Target, a DUF600 family protein from Pseudomonadota: MTDIATTEQAYEVLGRAVNQFPASRAWDSAFGKFVVLNQMVSVQWGLMCDGAIDQKGASPPRVSIGDAMDAALFLRDDLLKTTGQRIWGLTFTLYPDGKFDIDYDYNRPAGYEETEETVDLSQALEDLQKQGIDVSKK

Starting design, a 92-residue minibinder: SNESNKYLEIDKGEPVDKTIPGVTTEELRELFKKVKVVMTAPILDEEGEPYIAVNVKVADDITDDEIKIVKQFLKIVHREKFPGVKLKKIFT

Computed backbone of the complex, before any changes:
Amino acid sequence: MTDIATTEQAYEVLGRAVNQFPASRAWDSAFGKFVVLNQMVSVQWGLMCDGAIDQKGASPPRVSIGDAMDAALFLRDDLLKTTGQRIWGLTFTLYPDGKFDIDYDYNRPAGYEETEETVDLSQALEDLQKQGIDVSKK
Amino acid sequence: SNESNKYLEIDKGEPVDKTIPGVTTEELRELFKKVKVVMTAPILDEEGEPYIAVNVKVADDITDDEIKIVKQFLKIVHREKFPGVKLKKIFT
């Protein structure tokens, strides 16, 4: 994982990930829209071209996604520490000239109760078998 | 279908086949050692529609076929727990 210690490093990580989304498409701007929960992050990528949003196509590579999620968590923790404000999301927008903009979301997602569960996959398999569901094919 | 989004999946909660072709129980248990899954309870999107966020961390050497197996297994588990609820999955 990329070691992120400053807000400038977080911005660089976010920009690098967003820059990879357009690939060979034309774009006026590109963005990542992040939802930042307690221990996990959700992201949606997109680009704007001629007034239209395009969210199709390949995501950035897995490493870049993971680094961007770490950057979002870093910014959440840093802003809480330095300003006292908890963010629940951010939209990072990159322009082809390398300039960027960040729009923070301070609204907790409705229905979220700040619980995130690690799923024990072996136990889930056993639970399905106990319910008579055999997922394997012989 | 969106074949280029191998690391991001929006699963709309539609019915699925509850079998995974070509894999044994023991092969699944070995595969699960390469995979860590975290998920939320249902939360609401901007339109008020429920979804479950799922983060899947996978080993560096995981194959495309193995990712497909994990995706199918998670669909089966999810349909039993939260039938009809959308998943938003991210693989890292």
């Amino acid at each position: 994982m990329t070691d992120i210690a400053t807000t400038e490093q977080a911005y660089e990580v976010l920009g690098r990930a967003v820059n990879q989304f357009p690939a060979s498409r034309a774009w006026d701007s590109a963005f990542g829209k992040f939802v930042v929960l307690n221990q996990m992050v959700s992201v949606q990528w997109g680009l704007m071209c001629d007034g239209a949003i395009d969210q199709k196509g390949a995501s950035p590579p897995r490493v870049s996604i993971g680094d961007a999620m770490d950057a979002a968590l870093f910014l959440r923790d840093d802003l809480l520490k330095t300003t006292g404000q908890r963010i629940w999301g951010l939209t990072f927008t990159l322009y082809p000239d390398g300039k960027f903009d960040i729009d923070y979301d301070y609204n907790r997602p409705a229905g979220y109760e700040e619980t995130e569960e690690t799923v024990d996959l072996s136990q889930a398999l056993e639970d399905l078998q106990k319910q008579g569901i055999d997922v394997s094919k012989k | 279908s969106n074949e280029s989004n191998k690391y991001l999946e929006i699963d709309k909660g539609e019915p699925v086949d509850k079998t995974i072709p070509g894999v044994t129980t023991e092969e699944l248990r070995e595969l699960f050692k390469k995979v860590k899954v975290v998920m939320t309870a249902p939360i609401l999107d901007e339109e008020g529609e429920p979804y479950i966020a799922v983060n899947v961390k996978v080993a560096d050497d995981i194959t495309d076929d193995e990712i497909k197996i994990v995706k199918q297994f998670l669909k089966i588990v999810h349909r039993e727990k939260f039938p009809g609820v959308k998943l938003k999955k991210i693989f890292t």

The site spans the target's sheet around M40 to W45, a helix carrying R62 and I65, and a long C-terminal stretch. That stretch offers backbone at E117, V119 and V135, and a hydrophobic helical face at L121, L125 and L128. All structures and binding outcomes here are computed predictions, not measurements. Each trial edits the current lead, initially the starting design.

## Trial 1

Binder V37 pairs its backbone with target V119 and packs against V119 and L121. Binder G22, D60 and L74 only graze the target. Is the G22H, V37A, D60E, L74R variant the better binder?

Prediction: No, far worse. A37 loses the backbone bond and hardly reaches target L121, while the other new residues make no firm contact. Loosening this strand is a plausible cause, though no edit is isolated.

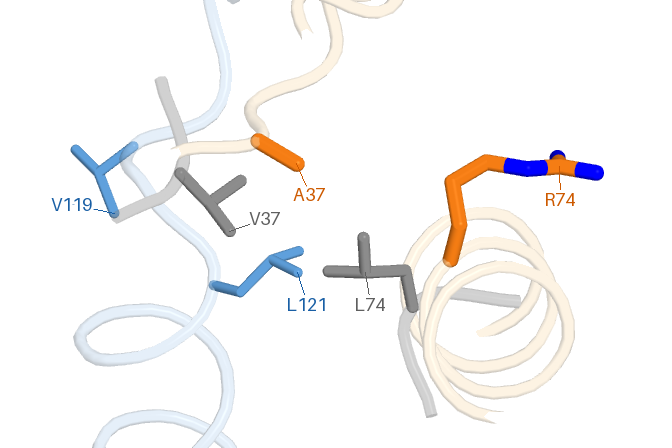
V37A and L74R by target V119 and L121, with old side chains gray, new ones orange and target residues blue. These views use one predicted model apiece and draw its polar contacts as dashes; the text follows the consensus of the predictions, so the two can differ.

## Trial 2

Binder Y7 rests on target R62 and I65, F32 on L121, S122 and L125, and I76 on L128 and V135. Binder P42 skims target G111. Do Y7F, F32W, P42V and I76L weaken or strengthen the association?

Prediction: They weaken it greatly. No reliable pose emerges, so contacts cannot explain why. Tryptophan may be too bulky against the target helix.

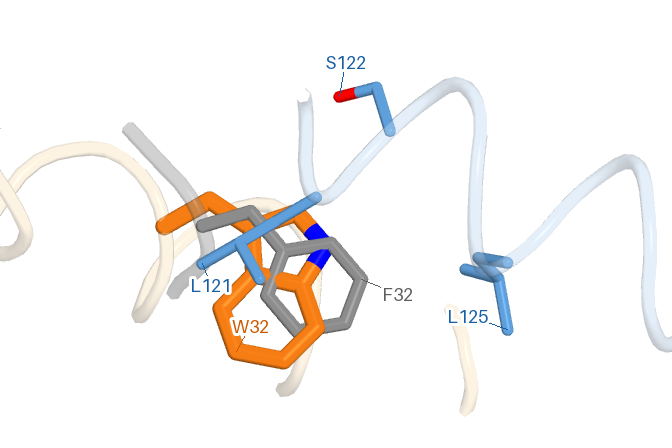
F32W beside target L121, S122 and L125.

## Trial 3

Binder V23 and M39 form backbone hydrogen bonds with target K137 and E117, respectively, and M39 also lies against target V119. What do V23T and M39K do to the binder's grip?

Prediction: They weaken it. T23 keeps its bond, but K39 turns to target Q39 and M40 and hydrogen-bonds to T118. The pose shifts, and target V119 pairs with binder V38 instead of V37. Lysine may suit the nonpolar V119 poorly, letting the strand slip.

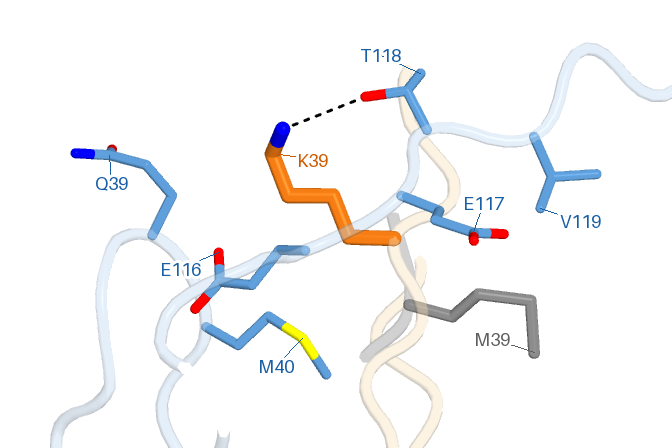
M39K among target Q39, M40 and E116 to V119.

## Trial 4

Binder V38 contacts target M40 and E116, F32 and I76 meet the target's helical leucines, and L8 brushes target V43, W45 and S59. Does the L8I, F32M, V38R, I76E variant gain or lose affinity?

Prediction: It loses a great deal, and the complex is too uncertain to read. Placing glutamate's charge beside target L128 and V135 is one possible cost.

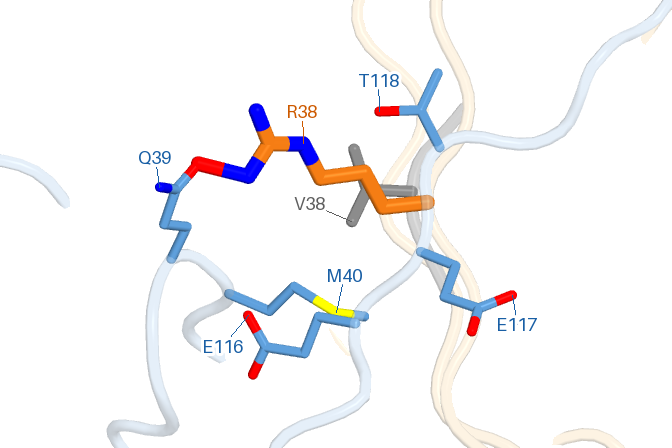
V38R near target M40 and E116.

## Trial 5

Binder N55 packs against target M40 and hydrogen-bonds to the V41 backbone. Binder V35 touches target L121, Y7 meets target R62 and I65, and L8 makes only glancing contact. Is the Y7D, L8V, V35W, N55V variant better?

Prediction: No, much worse, with no dependable pose to show why. Valine cannot make asparagine's side-chain hydrogen bond, and aspartate lacks tyrosine's broad ring, so either loss could contribute.

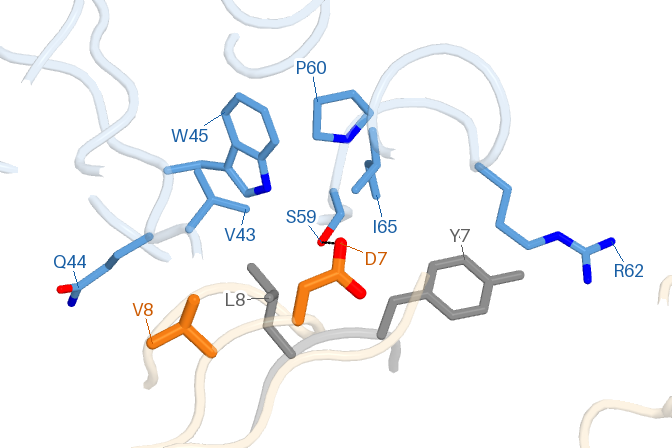
Y7D and L8V near target W45, S59, R62 and I65.

## Trial 6

Binder L8 lightly touches the target's sheet, while loop residue V23 bonds to the backbone of target K137. Do L8I and V23T weaken or strengthen the association?

Prediction: They weaken it sharply. I8 has no lasting contact, and T23 loses the backbone bond. Binder Y7 also leaves target R62, and N55 loses its bond to target V41. These modest edits appear to disturb distant parts of the interface.

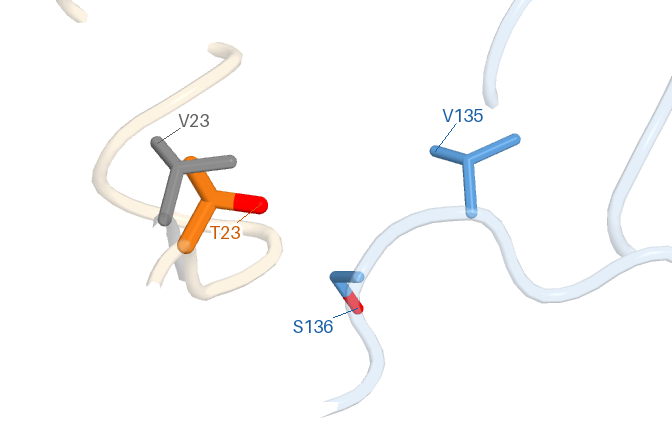
V23T beside target V135 and S136.

## Trial 7

Binder loop residue I20 holds target V135 through both backbone and side chain. Binder L8, T19 and D60 make only marginal contacts. Do L8Q, T19V, I20Y and D60F tighten or loosen the grip?

Prediction: They loosen it greatly. V19 reaches target V135 and F60 finds target V63, but Y20 loses the backbone bond and Q8 has no steady partner. The new packing apparently fails to offset the losses, which include binder K18 against target I133.

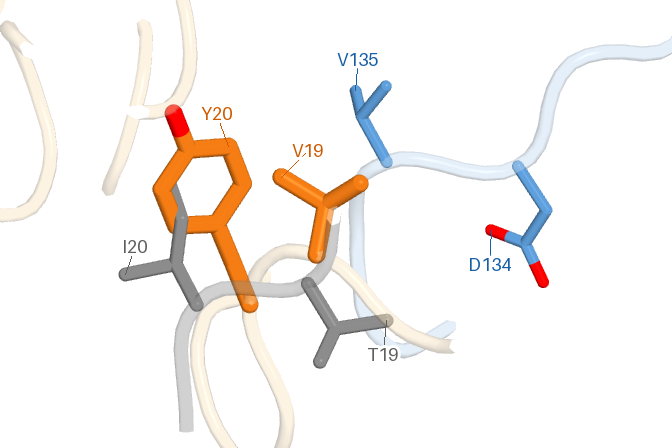
I20Y and T19V next to target D134 and V135.

## Trial 8

In the binder's second helix, F73 nestles among target L121, A124, L125, L128 and V135, while L74 just reaches L121. Does the F73M, L74Y variant gain or lose affinity?

Prediction: It loses heavily, and no trustworthy pose results. Flexible methionine may fill this hydrophobic hollow less well than a ring, although L74Y could also be responsible.

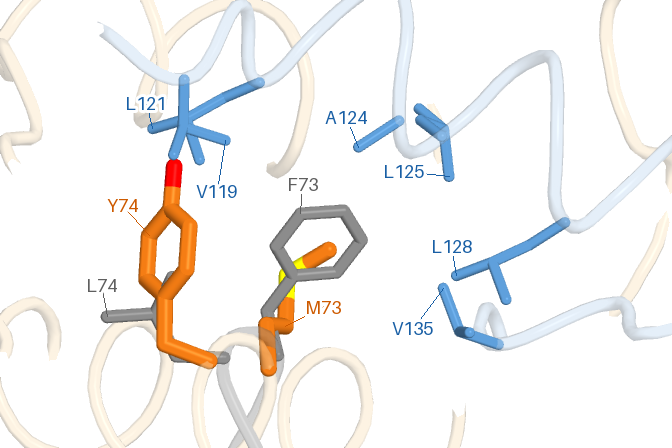
F73M and L74Y, laid onto the earlier design's pose, near target L121, A124, L125, L128 and V135.

## Trial 9

Binder strand residue A53 scarcely reaches target M40, and K89 has no steady contact. Binder L8 grazes the sheet, and V23 bonds to target K137. Is the L8I, V23T, A53I, K89E variant the better binder?

Prediction: Yes, better, and all four edits enter the current lead. I53 packs against target M40 and S42, T23 keeps the backbone bond, and I8 and E89 have no stable partners. Binder N5 gains contacts with target Q44, W45 and Q55.

Since L8I and V23T fare badly by themselves in trial 6, the benefit seems to require A53I, K89E or both. Isoleucine covering sheet surface that alanine hardly reaches is the simplest interpretation.

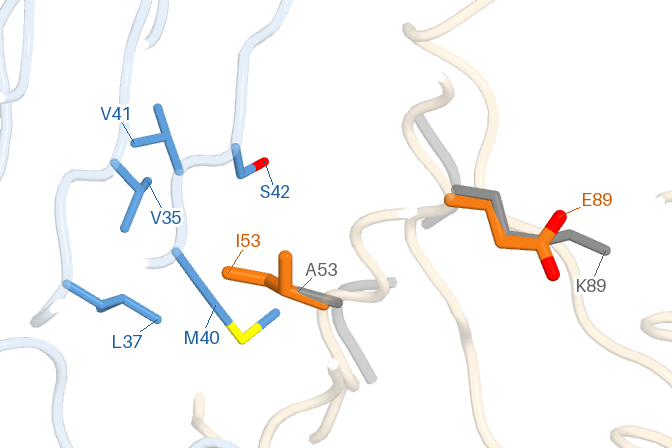
A53I and K89E with target V35, M40 and S42.

## Trial 10

In the current lead, binder Y7 only brushes target Q44, and strand residue V58 leans on target R62. Do Y7T and V58G weaken or strengthen the association?

Prediction: They weaken it severely. Neither new residue keeps a target contact, and binder V35 and I76 lose their packing against target L121 and L128. Glycine removes a side chain and may also destabilize the strand.

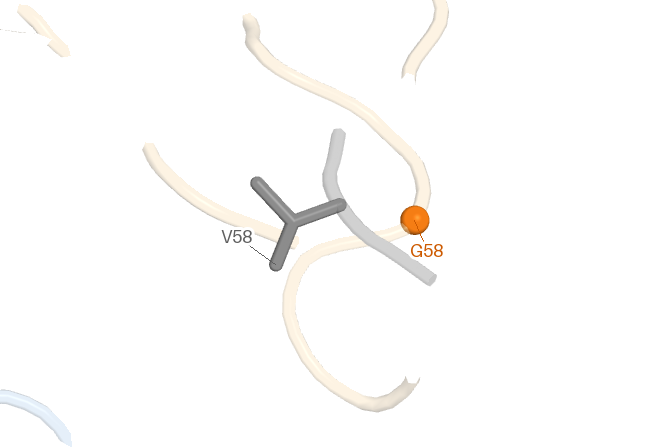
V58G, with the old binder laid onto the new pose and no target residue near enough to draw.

## Trial 11

Binder T40 and N55 both touch target M40, and N55 also bonds to the backbone of target V41. How do T40I and N55S affect the grip?

Prediction: They weaken it greatly, leaving the binder's placement uncertain. Serine may be too short to make asparagine's bond, but its effect cannot be separated from that of T40I.

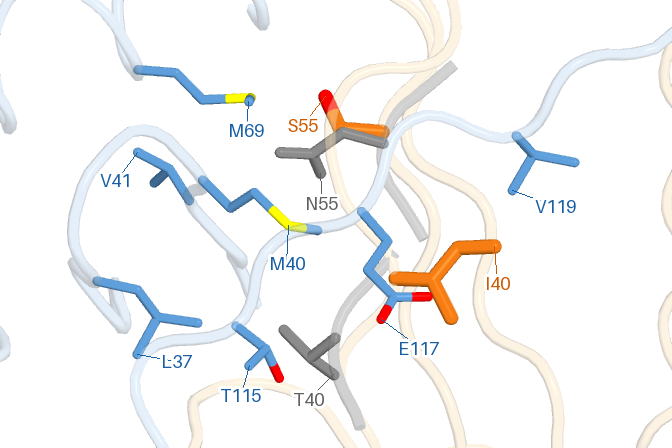
T40I and N55S, laid onto the earlier design's pose, around target M40 and V41.

## Trial 12

Binder I20 pairs with the backbone of target V135. Binder V37 pairs with target V119 and packs against it and L121. Does the I20N, V37A variant gain or lose affinity?

Prediction: It loses affinity. N20 lets go of the target. Unlike in trial 1, A37 retains its bond and packing with target V119, but it no longer packs against L121. Both positions may need a larger nonpolar side chain.

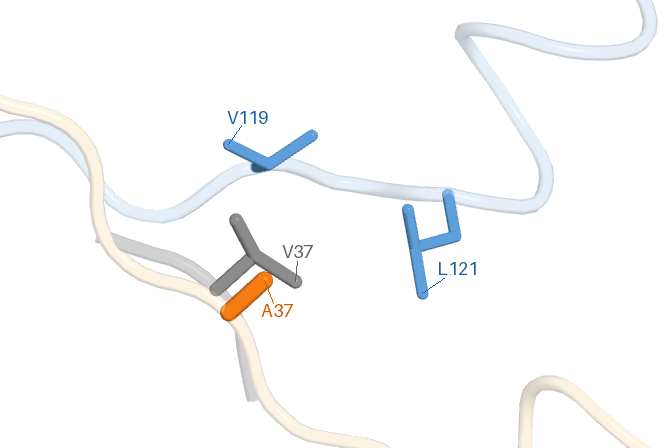
V37A beside target V119 and L121.

## Trial 13

Binder loop residue K18 lies against target I133, and F91, in the last strand, against target R62. Is the K18Q, F91H variant better?

Prediction: No, far worse. Q18 preserves its contact, while H91 moves to target S42, V43 and M69. Binder N5 and N55 lose their bonds to target W45 and V41. A polar ring in this largely nonpolar patch may unsettle its neighbors, though K18Q is not ruled out.

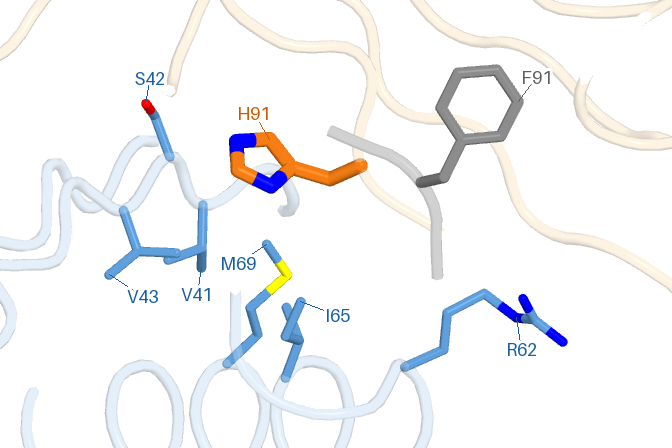
F91H among target S42, V43, R62 and M69.

## Trial 14

Binder E80, in the second helix, touches target I133, and strand residue K88 hydrogen-bonds to the backbone of target V43. Do E80Q and K88F weaken or strengthen the association?

Prediction: They strengthen it, and both join the current lead. Q80 contacts target L128 as well as I133, whereas F88 gives up the bond and merely skims target Q44. Binder Y7 settles onto target P61, R62 and I65 as N5 loses the contacts gained in trial 9. Neutral glutamine may suit its hydrophobic neighbors better than glutamate, but neither edit is tested alone.

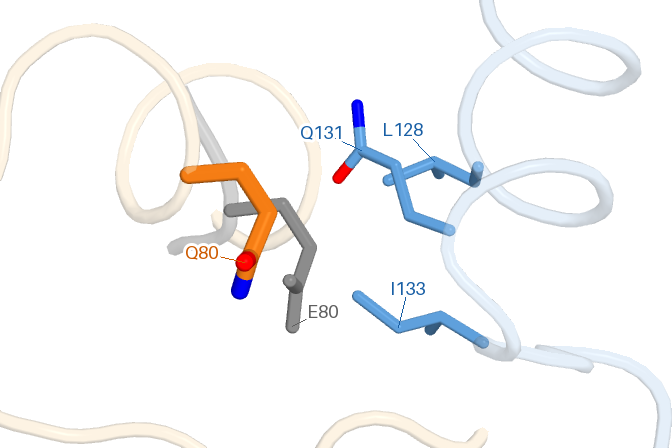
E80Q near target L128, Q131 and I133.

## Trial 15

Binder F73 bridges the target's helical face and V135. Binder P21 lightly touches target K137, as T24 does S136 and R29 does S122 and L125. Do P21Y, T24W, R29H and F73L tighten or loosen the grip?

Prediction: They loosen it greatly. W24 gains packing against target S136, but Y21 and H29 contribute little contact, and L73 keeps only target L121. The pose shifts and binder Y7 loses its packing. Together with trial 8, this suggests that the hollow needs phenylalanine's breadth.

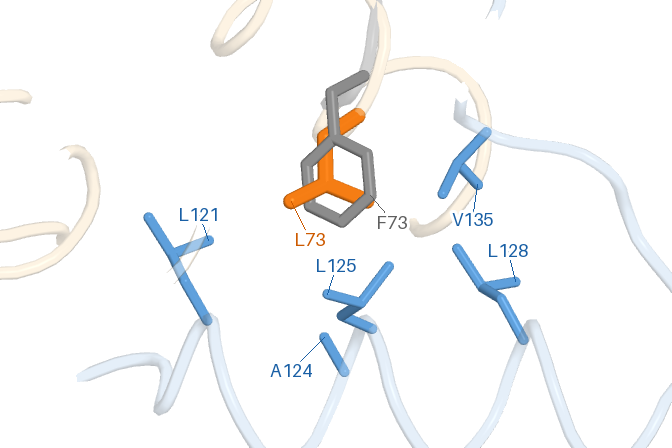
F73L among target L121, A124, L125, L128 and V135.

## Trial 16

Binder Y7 covers target P61, R62 and I65, while N55 touches target M40 and bonds to V41. Does the Y7S, N55A variant gain or lose affinity?

Prediction: It loses a great deal. S7 relocates to hydrogen-bond with the backbone of target Q55 and G57, and binder I8 loses its packing against target W45 and I65. A55 still touches target M40 but lacks the bond to V41. The new polar contacts seem a poor exchange for the ring and the amide.

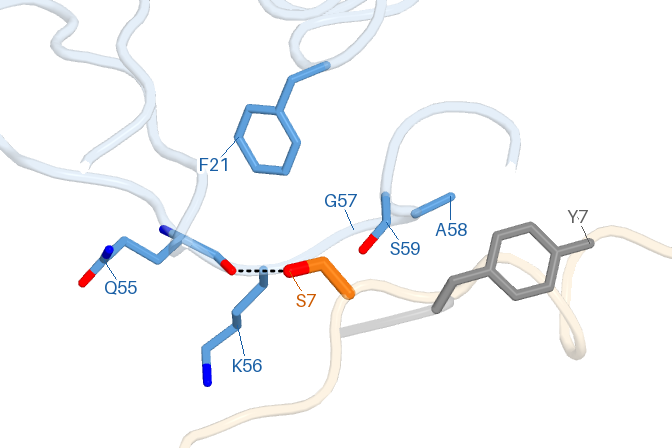
Y7S, with the old binder laid onto the new pose, near target Q55, G57 and A58.

## The resulting design

The best design comes from trial 14 and is predicted to bind far better than the start. It carries L8I, V23T, A53I, E80Q, K88F and K89E.

Final sequence: SNESNKYIEIDKGEPVDKTIPGTTTEELRELFKKVKVVMTAPILDEEGEPYIIVNVKVADDITDDEIKIVKQFLKIVHRQKFPGVKLFEIFT

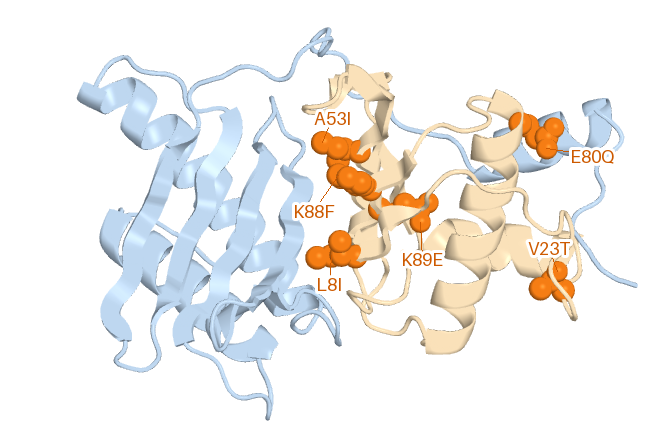
The final complex, with the target pale blue, the binder pale orange and side chains that differ from the start as orange spheres.

## What this target wants

Every trial combines edits, so preferences at single positions are inferences. Against the target's helical leucines, the predictions favor a hydrophobic binder surface built on F73 and supported by L28, F32 and V35, with neutral Q80 at its rim. They also favor backbone pairing from binder I20, V37 and M39 to target V135, V119 and E117, respectively, with a sizable nonpolar side chain at each position.

Around target M40, the favored binder offers a branched hydrophobic residue at 53 and asparagine at 55, whose amide reaches the target backbone. Near target R62, it keeps aromatic Y7 and F91 and nonpolar V58.

The predictions disfavor shrinking these anchors, putting charge into the hydrophobic contacts, and trading established backbone bonds for extra bulk at the edges.